Side-chain swaps in a minibinder for a DUF5606 protein

The target was a DUF5606 domain-containing protein from Bacteroidota.

Target sequence: MNLKDLVIVSGMPGVFRLVANRNNGLIVEDMDSGKRRFAPARVHQFTPLESITIFTEDEEGITLSEVFESMLSKLEGTPPPEPNSDNASLRKYFTEVAPSHDPERVRISDIRKILRWFHFLHARDLLQPEPDTPAGEEEE

Starting binder: GFNNPNLVLFYEKKVRGAVLRAYFDRKERVYVGETHLFRESDGFAQTFYAYFPEAKTREEAIERLKEWAREKFHLKVN

In silico complex, binder last:
């Protein structure tokens, strides 16, 4: 799963693609219009999606990329619920796709955020798998 | 991306639940603040970045970093 250059911008709904850094902010791409927008540094803070790691019981962590890969692999058998689903359904789903997660630390509100990001990106065909095992099946 | 070779680290401070870092971006010539947040009350670790174009010195950038951490994340920073 390649989450490179996908960014959350505080105060702006959704997920954006980083186009360029500037000394006074970021230029990002709106995923619906395709238009570039300027996000001023004085107003916003920025979170790369690739920086997100879900806490696990063994304390190794599982990256958001790994969670999204699991969610994609299970679309047919265990479809992702809507983020506003009841708490029991959300926990049951997340336990299936990320069984190593720490249920004492990962709150329902965290699961809703992950589902909102997944639905946003999946609906826009932005969850692109990395090229199949380029290192493992690589040119040798 | 935020993972680029132009960022020169010059300050790091560990506090409860976070690591704060300050960088100078040699290409854009701007100070960048980083808060790597891993509080026990959070379900996931994540990293936030902010730019401090108003800071003109490393000392000003460090002060802005601490102010940002206190205001946005309610961290206890001296």
């Amino acid at each position: 799963m390649n989450l490179k250059d996908l960014v959350i911008v505080s105060g702006m709904p959704g997920v954006f693609r980083l186009v360029a850094n500037r000394n006074n902010g970021l230029i990002v791409e709106d995923m619906d219009s395709g238009k570039r927008r300027f996000a001023p540094a004085r107003v916003h803070q920025f979170t790369p999606l690739e920086s997100i790691t879900i806490f696990t019981e063994d304390e190794e962590g599982i990256t958001l990329s790994e969670v999204f890969e699991s969610m994609l692999s299970k679309l047919e058998g265990t479809p992702p619920p809507e983020p506003n689903s009841d708490n029991a359904s959300l926990r049951k789903y997340f336990t299936e796709v990320a069984p190593s997660h720490d249920p004492e630390r990962v709150r329902i509100s965290d699961i809703r955020k992950i589902l909102r990001w997944f639905h946003f990106l999946h609906a826009r065909d932005l969850l692109q798998p990395e090229p199949d095992t380029p290192a493992g099946e690589e040119e040798e | 991306g935020f993972n680029n070779p132009n960022l020169v680290l010059f300050y790091e401070k560990k506090v409860r639940g976070a690591v704060l870092r300050a960088y100078f971006d040699r290409k854009e010539r701007v100070y960048v603040g980083e808060t790597h947040l891993f509080r026990e009350s959070d379900g996931f670790a994540q990293t936030f970045y902010a730019y401090f174009p108003e800071a003109k010195t490393r000392e000003e950038a460090i002060e802005r970093l601490k102010e940002w951490a206190r205001e946005k994340f309610h961290l206890k920073v001296n």

All structures and binding effects here are model predictions, and experiments might show otherwise.

The mutant bearing R39M and A45V was predicted to engage the target far less tightly than the starting design. Both swaps lay in binder loops. The Arg39 backbone had hydrogen-bonded to target Arg105, while Ala45 had paired with the backbone of target Thr53 and rested against Phe55. The mutant could not be placed reliably, leaving the cause unresolved.

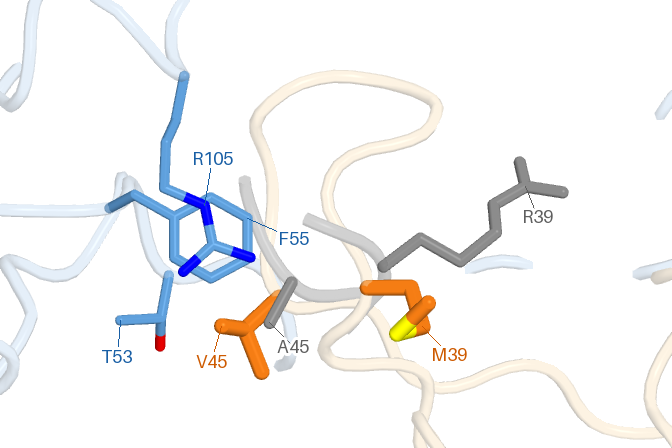
R39M and A45V near target Thr53, Phe55 and Arg105, with old side chains gray, new ones orange and target residues blue. Throughout, dashed lines are the polar contacts of just the one model drawn; the description keeps to bonds found in a majority of the models.

For Q46N with E54W, the predicted outcome was a large loss of affinity. Gln46, in the binder's fourth strand, had only grazed target Thr47, Ser51 and Ile52, and loop residue Glu54 had brushed target Arg42. No dependable complex emerged, and such slight contacts did not explain the loss.

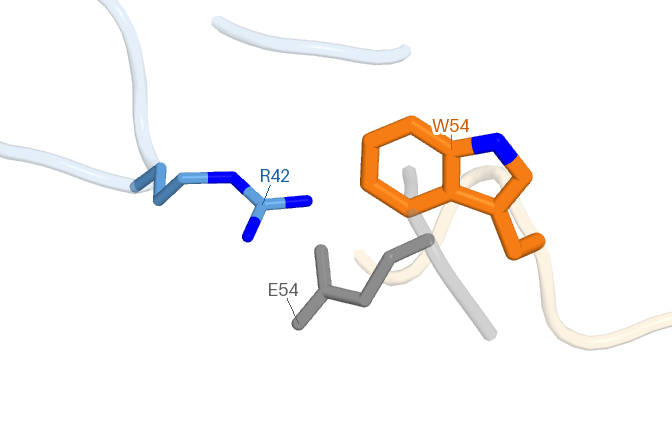
E54W beside target Arg42.

Following D42W and Y49H, the binder was expected to bind much less tightly. Its loop residue Asp42 had lain at the fringe of target Phe55, Arg105 and Asp110. Tyr49, in the fourth strand, had paired with the backbone of target Phe46 and packed against Pro48. The mutant's position was uncertain, but added loop bulk or a smaller, more polar ring on the strand could have been responsible.

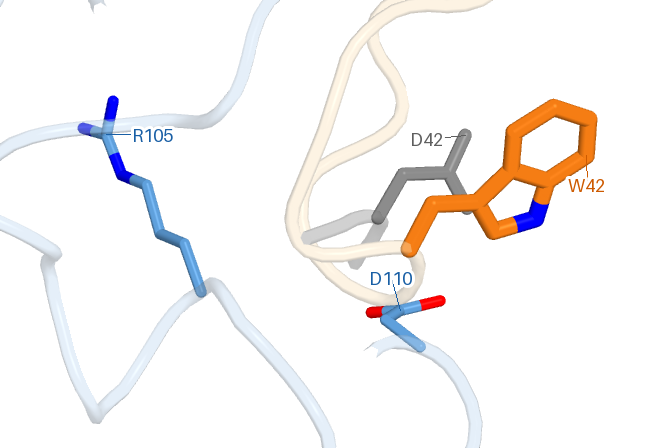
D42W near target Arg105 and Asp110.

The computed effect of F2D and E40P on binding was a large reduction. Phe2, in the binder's N-terminal loop, had covered target Val7, Leu18, Leu26, Phe46 and Pro48, whereas Glu40 had scarcely reached target Arg105. No convincing binding mode was found. A carboxylate probably suited that hydrophobic patch poorly, although proline might also have distorted its own loop.

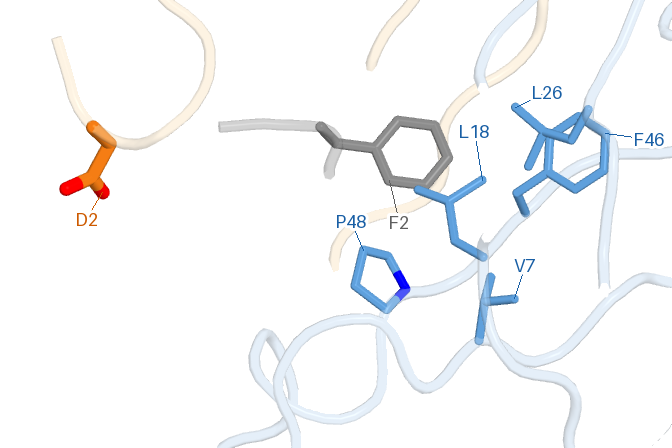
F2D, laid onto the earlier design's pose, with target Val7, Leu18, Leu26, Phe46 and Pro48.

The mutant combining A45V and Q46R was predicted to be a much weaker binder. Val45 kept the backbone pairing with target Thr53 and packed against Thr53 and Phe55, but Arg46 brought a positive charge close to target Lys113. Binder Phe44 gained contact with target Ile114, while binder Thr47 lost its backbone hydrogen bond to target Ser51. Repulsion was a plausible cause, though valine had now appeared in both setbacks involving position 45.

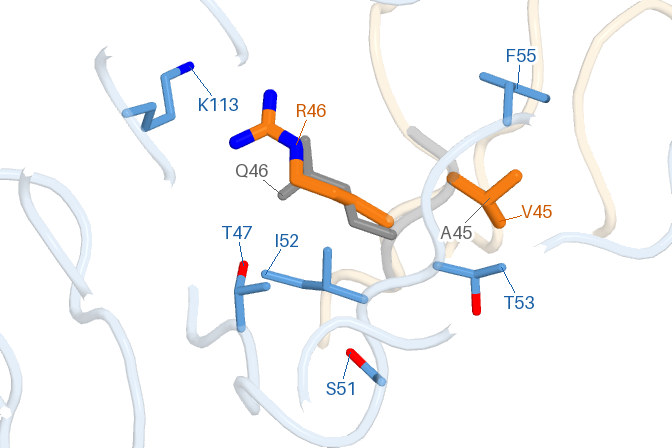
A45V and Q46R with target Ser51, Thr53, Phe55 and Lys113.

Modelled against the target, V30I with Y51T gave a large loss in affinity. Tyr51, in the binder's fourth strand, had hydrogen-bonded to target Asn21 and packed against Leu26, Ala41 and Phe46. Threonine only skimmed Asn24 and Ala41. In the third strand, Ile30 loosened the contact Val30 had made with target Asn23, and binder Glu28 left target Arg22. The thinner packing probably contributed.

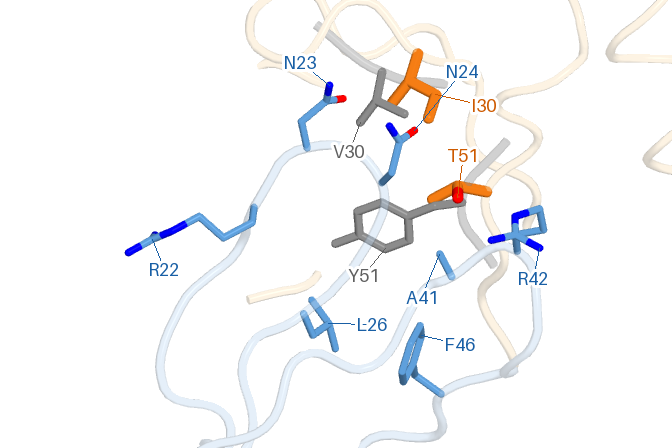
V30I and Y51T with target Asn23, Asn24, Leu26, Ala41 and Phe46.

The binder bearing G1A and A45S was predicted to engage the target more tightly, and it became the best design so far. Terminal Gly1 had touched the target only lightly, and Ala1 made no lasting contact. Ser45 retained alanine's backbone pairing with target Thr53 and its packing against Phe55, and its hydroxyl added a hydrogen bond to the Thr53 backbone. A small polar group seemed to suit this spot, although neither swap was tested alone.

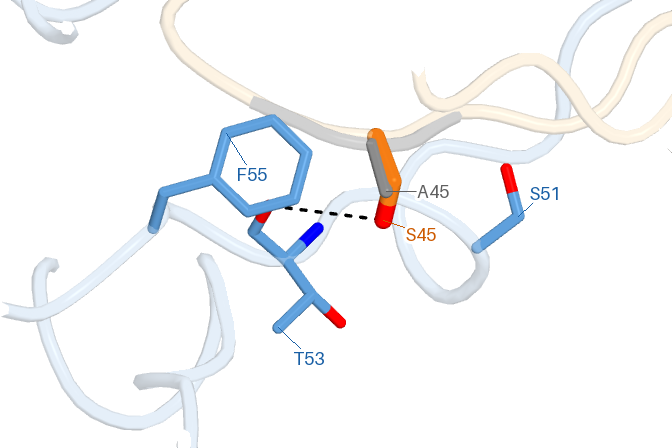
A45S with target Ser51, Thr53 and Phe55.

For F38H with Y51L, the predicted outcome was a gain of affinity, and both swaps were carried forward. In the binder's loop, His38 only brushed target Phe55, against which Phe38 had packed. Leu51 gave up tyrosine's hydrogen bond to target Asn21 and its contact with Leu26, settling against Gly25 and Ala41. Binder Ser45 also lost its side-chain hydrogen bond. Leucine may have fitted these small target residues well, but the contacts did not readily explain the gain.

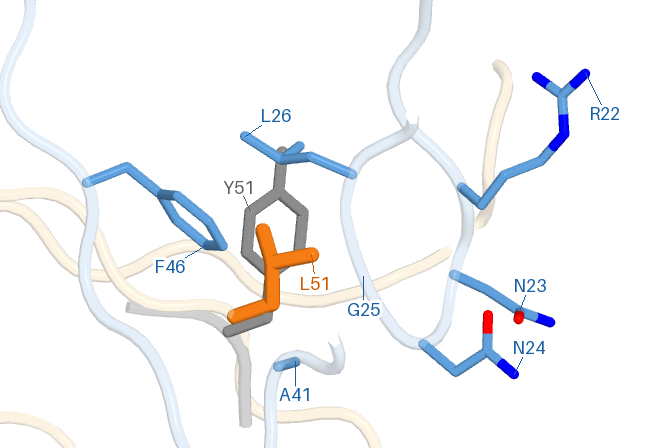
Y51L with target Gly25, Leu26, Ala41 and Phe46.

Following E28A and E40R, the binder was expected to bind about as tightly as the best design so far, and neither loop swap was kept. Ala28 still met target Asn21 and Arg22 but lost Asn23, while binder Asp25 gained a hydrogen bond to Asn21. Arg40 preserved the backbone hydrogen bond that Glu40 now made to target Arg105, despite bringing like charges together. Small gains and losses may have cancelled.

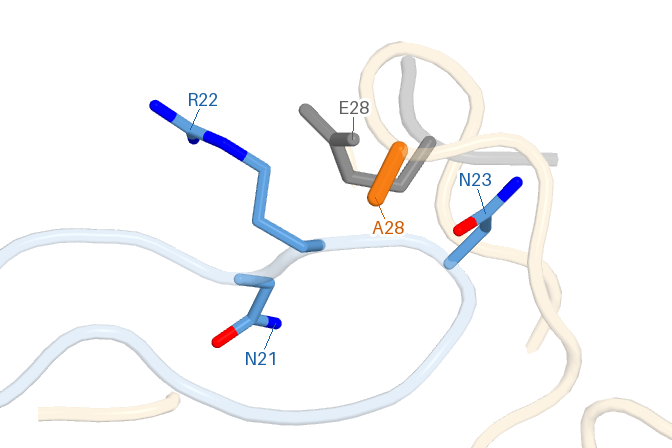
E28A with target Asn21, Arg22 and Asn23.

The predicted effect of E40N and P53I on binding was a large reduction. Binder Glu40 had bonded to target Arg105 through its backbone, and Pro53, in the loop after the fourth strand, had rested on target Ala41. The mutant's placement was unreliable. Since position 40 had tolerated arginine, suspicion fell more on the loss of proline's rigid ring.

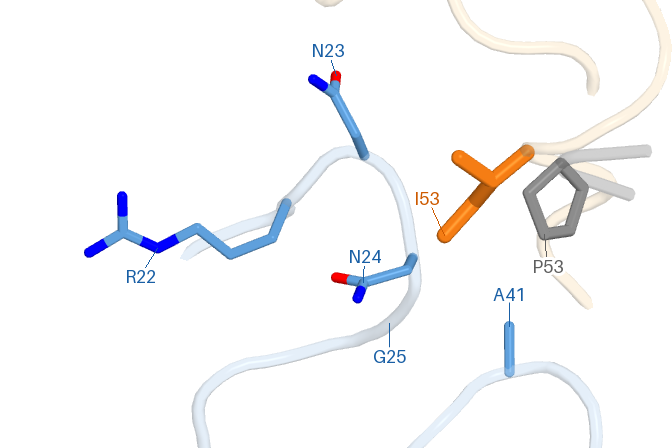
P53I with target Asn23, Asn24, Gly25 and Ala41.

The mutant carrying E40L and F44I was modelled as a weaker binder than the best design so far. Leu40 kept the backbone hydrogen bond to target Arg105. Loop residue Phe44 had packed against target Ile52, Ile54, Asp110 and Trp117, and isoleucine no longer reached Trp117. Binder Gln46 also lost contact with target Thr47, and binder Thr47 its bond to target Ser51. An aromatic ring probably filled this largely hydrophobic site better.

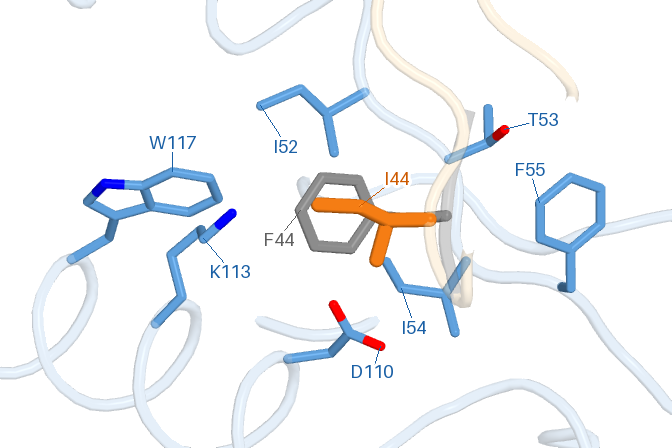
F44I with target Ile52, Ile54, Asp110 and Trp117.

D42M with T47W gave a large computed loss in affinity. Met42, like aspartate, stayed peripheral to target Phe55 and Arg105. On the fourth strand, Trp47 packed against target Ser51, but its backbone hydrogen bond shifted from Ser51 to target Thr47. Despite new packing elsewhere, binder Trp68 left target Gln45, and Ala1 lost a bond it had by then formed to target Asp5. The bulky ring may have displaced the strand.

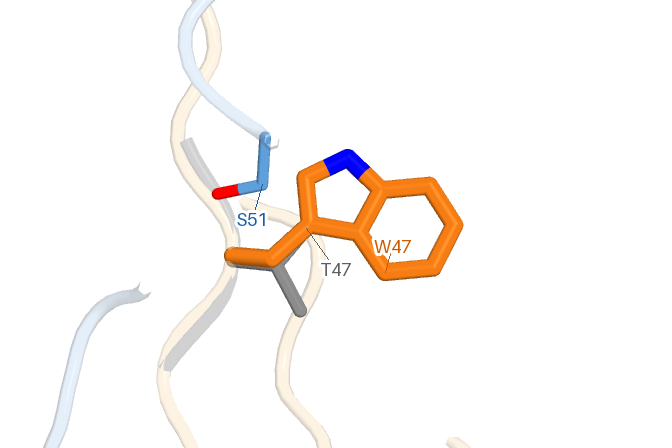
T47W beside target Ser51.

The binder bearing L51P and E54Q was predicted to engage the target far less tightly. Its Pro51 exchanged leucine's contact with target Gly25 for Asn23 and Asn24, keeping Ala41. Neither Glu54 nor Gln54 touched the target consistently. Binder Phe2 gained target Leu18 but lost Phe46, and Ala1 released Asp5. Proline, which restricts the backbone and lacks an amide hydrogen, probably suited the strand poorly.

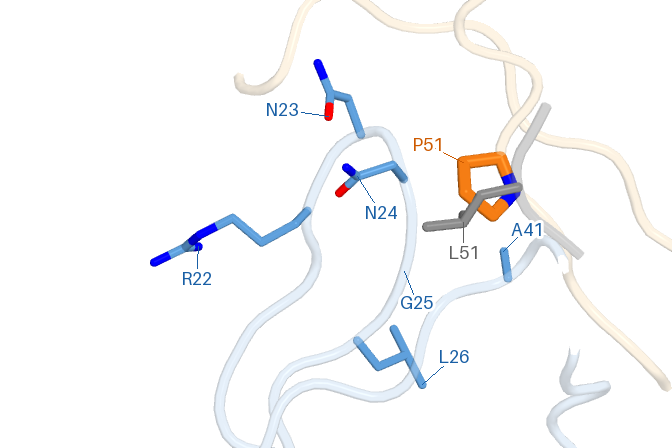
L51P with target Asn23, Asn24, Gly25 and Ala41.

For E28K with L51I, the predicted outcome was a large loss of affinity, with no trustworthy arrangement of the complex. Binder Glu28 had lain along target Asn21, Arg22 and Asn23, so lysine might have been repelled by the arginine. Isoleucine branches nearer the backbone than leucine and might have fitted badly against target Gly25 and Ala41. The two effects could not be separated.

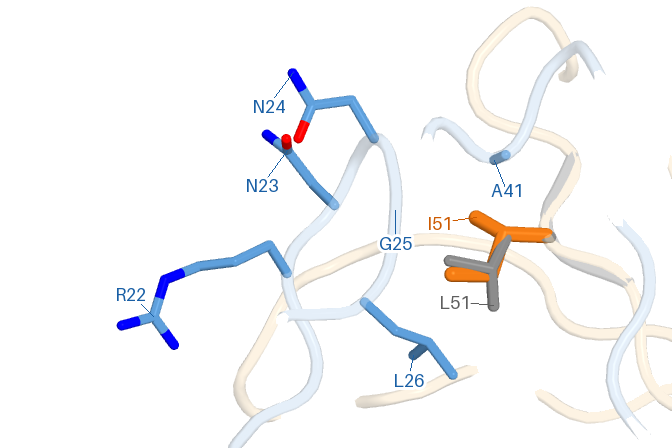
L51I, laid onto the earlier design's pose, with target Gly25, Leu26 and Ala41.

Following F44L and T47Y, the binder was expected to bind less tightly. Leu44 retained phenylalanine's partners on the target, including Trp117, so reaching that residue did not guarantee success. Tyr47 behaved like tryptophan, packing against target Ser51 and moving its backbone bond to target Thr47. Binder Phe2 traded target Leu26 for Leu18, Tyr49 gained Phe46, and Ala1 and Gln46 lost contacts. A poorer fit at either swapped position was plausible.

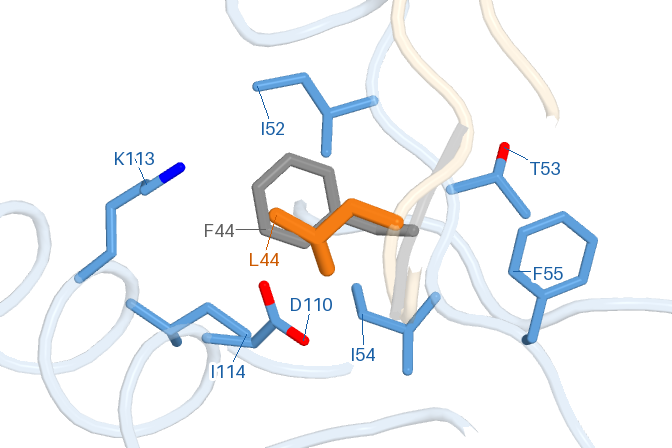
F44L with target Ile52, Ile54, Asp110 and Lys113.

The modelled effect of V30A and L51W on binding was a large reduction. Binder Ala30 still packed against target Asn23. Trp51 left target Gly25 and covered Leu26, Ala41 and Phe46, much as the original tyrosine had. The binder's N-terminus gained packing against target Lys4, Val7 and Leu18 but lost its bond to Asp5. These contacts offered no clear explanation, though tryptophan may have been too large.

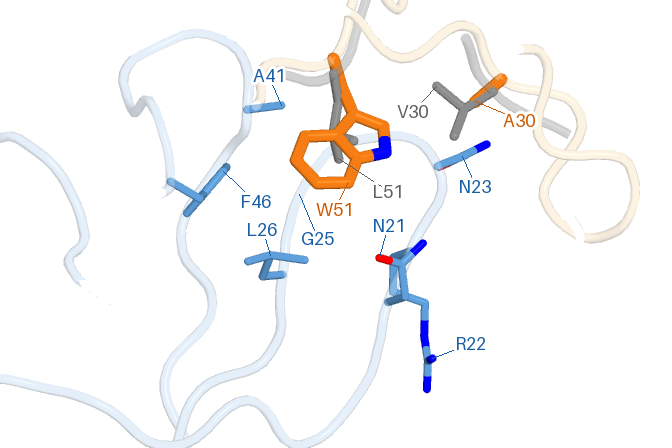
V30A and L51W with target Asn23, Gly25, Leu26, Ala41 and Phe46.

The mutant combining A1G and F48H was predicted to be a stronger binder, and it became the best design so far. The restored Gly1 made its backbone hydrogen bond to target Asn21 instead of Asp5. On the fourth strand, Phe48 had packed against target Gln45, whereas His48 packed against and hydrogen-bonded to target Thr47, which binder Gln46 no longer touched. Binder Phe73 picked up Gln45, Phe2 gained Leu18, and Ser45 recovered its side-chain bond to Thr53. A polar ring plausibly suited these polar neighbours, though its contribution was not isolated.

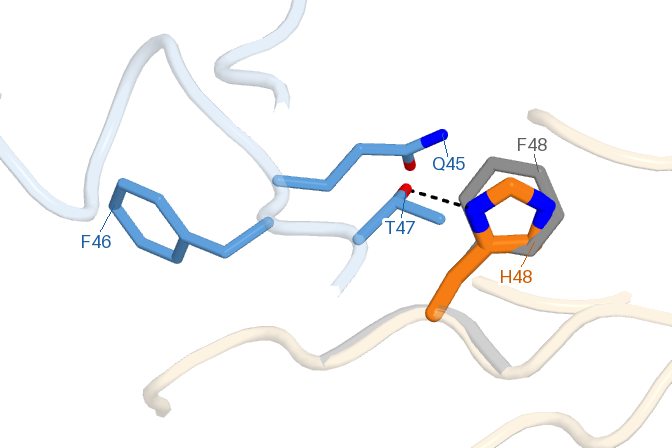
F48H with target Gln45, Phe46 and Thr47.

This mutant was the best design overall. It differed from the start by F38H, A45S, F48H and Y51L, and was predicted to bind far more tightly, with a confidently modelled interface.

Final binder: GFNNPNLVLFYEKKVRGAVLRAYFDRKERVYVGETHLHRESDGFSQTHYALFPEAKTREEAIERLKEWAREKFHLKVN

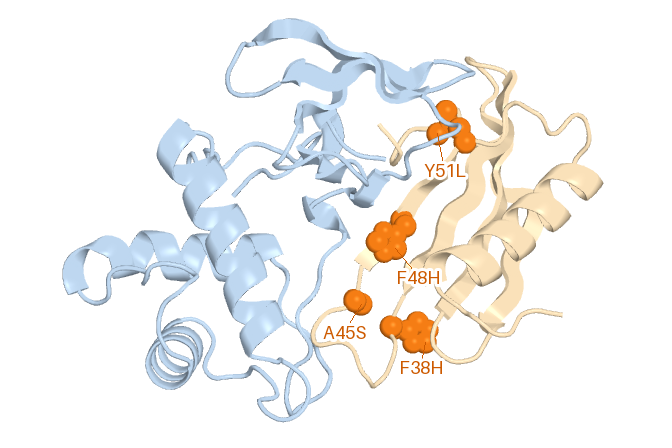
The final complex, with the target pale blue, the binder pale orange and side chains that differ from the start as orange spheres.

The predictions favored a binder that combined backbone pairing with hydrophobic anchors. Binder Gly43, Ser45 and Tyr49 paired with the backbones of target Phe55, Thr53 and Phe46, supported by backbone bonds from binder Thr47 to target Ser51 and from Arg39 and Glu40 to target Arg105. Phenylalanine was preferred at binder position 2, against target Leu18, Leu26 and Phe46, and at position 44, against Ile52, Ile54, Asp110, Lys113 and Trp117. At the margins, binder Glu28, Val30 and Pro53 met target residues 21 to 24 and Ala41, while helical Trp68 and Phe73 met Gln45.

Because swaps came in pairs, individual preferences remained inferences. The predictions favored small, polar serine at binder position 45, threonine at 47, a hydrogen-bonding histidine at 48 and leucine at 51, with histidine accepted at 38. They argued against a negative charge at 2, aliphatic replacements at 44, valine at 45, arginine at 46 near target Lys113, large aromatic rings at 47, and threonine, isoleucine, proline or tryptophan at 51.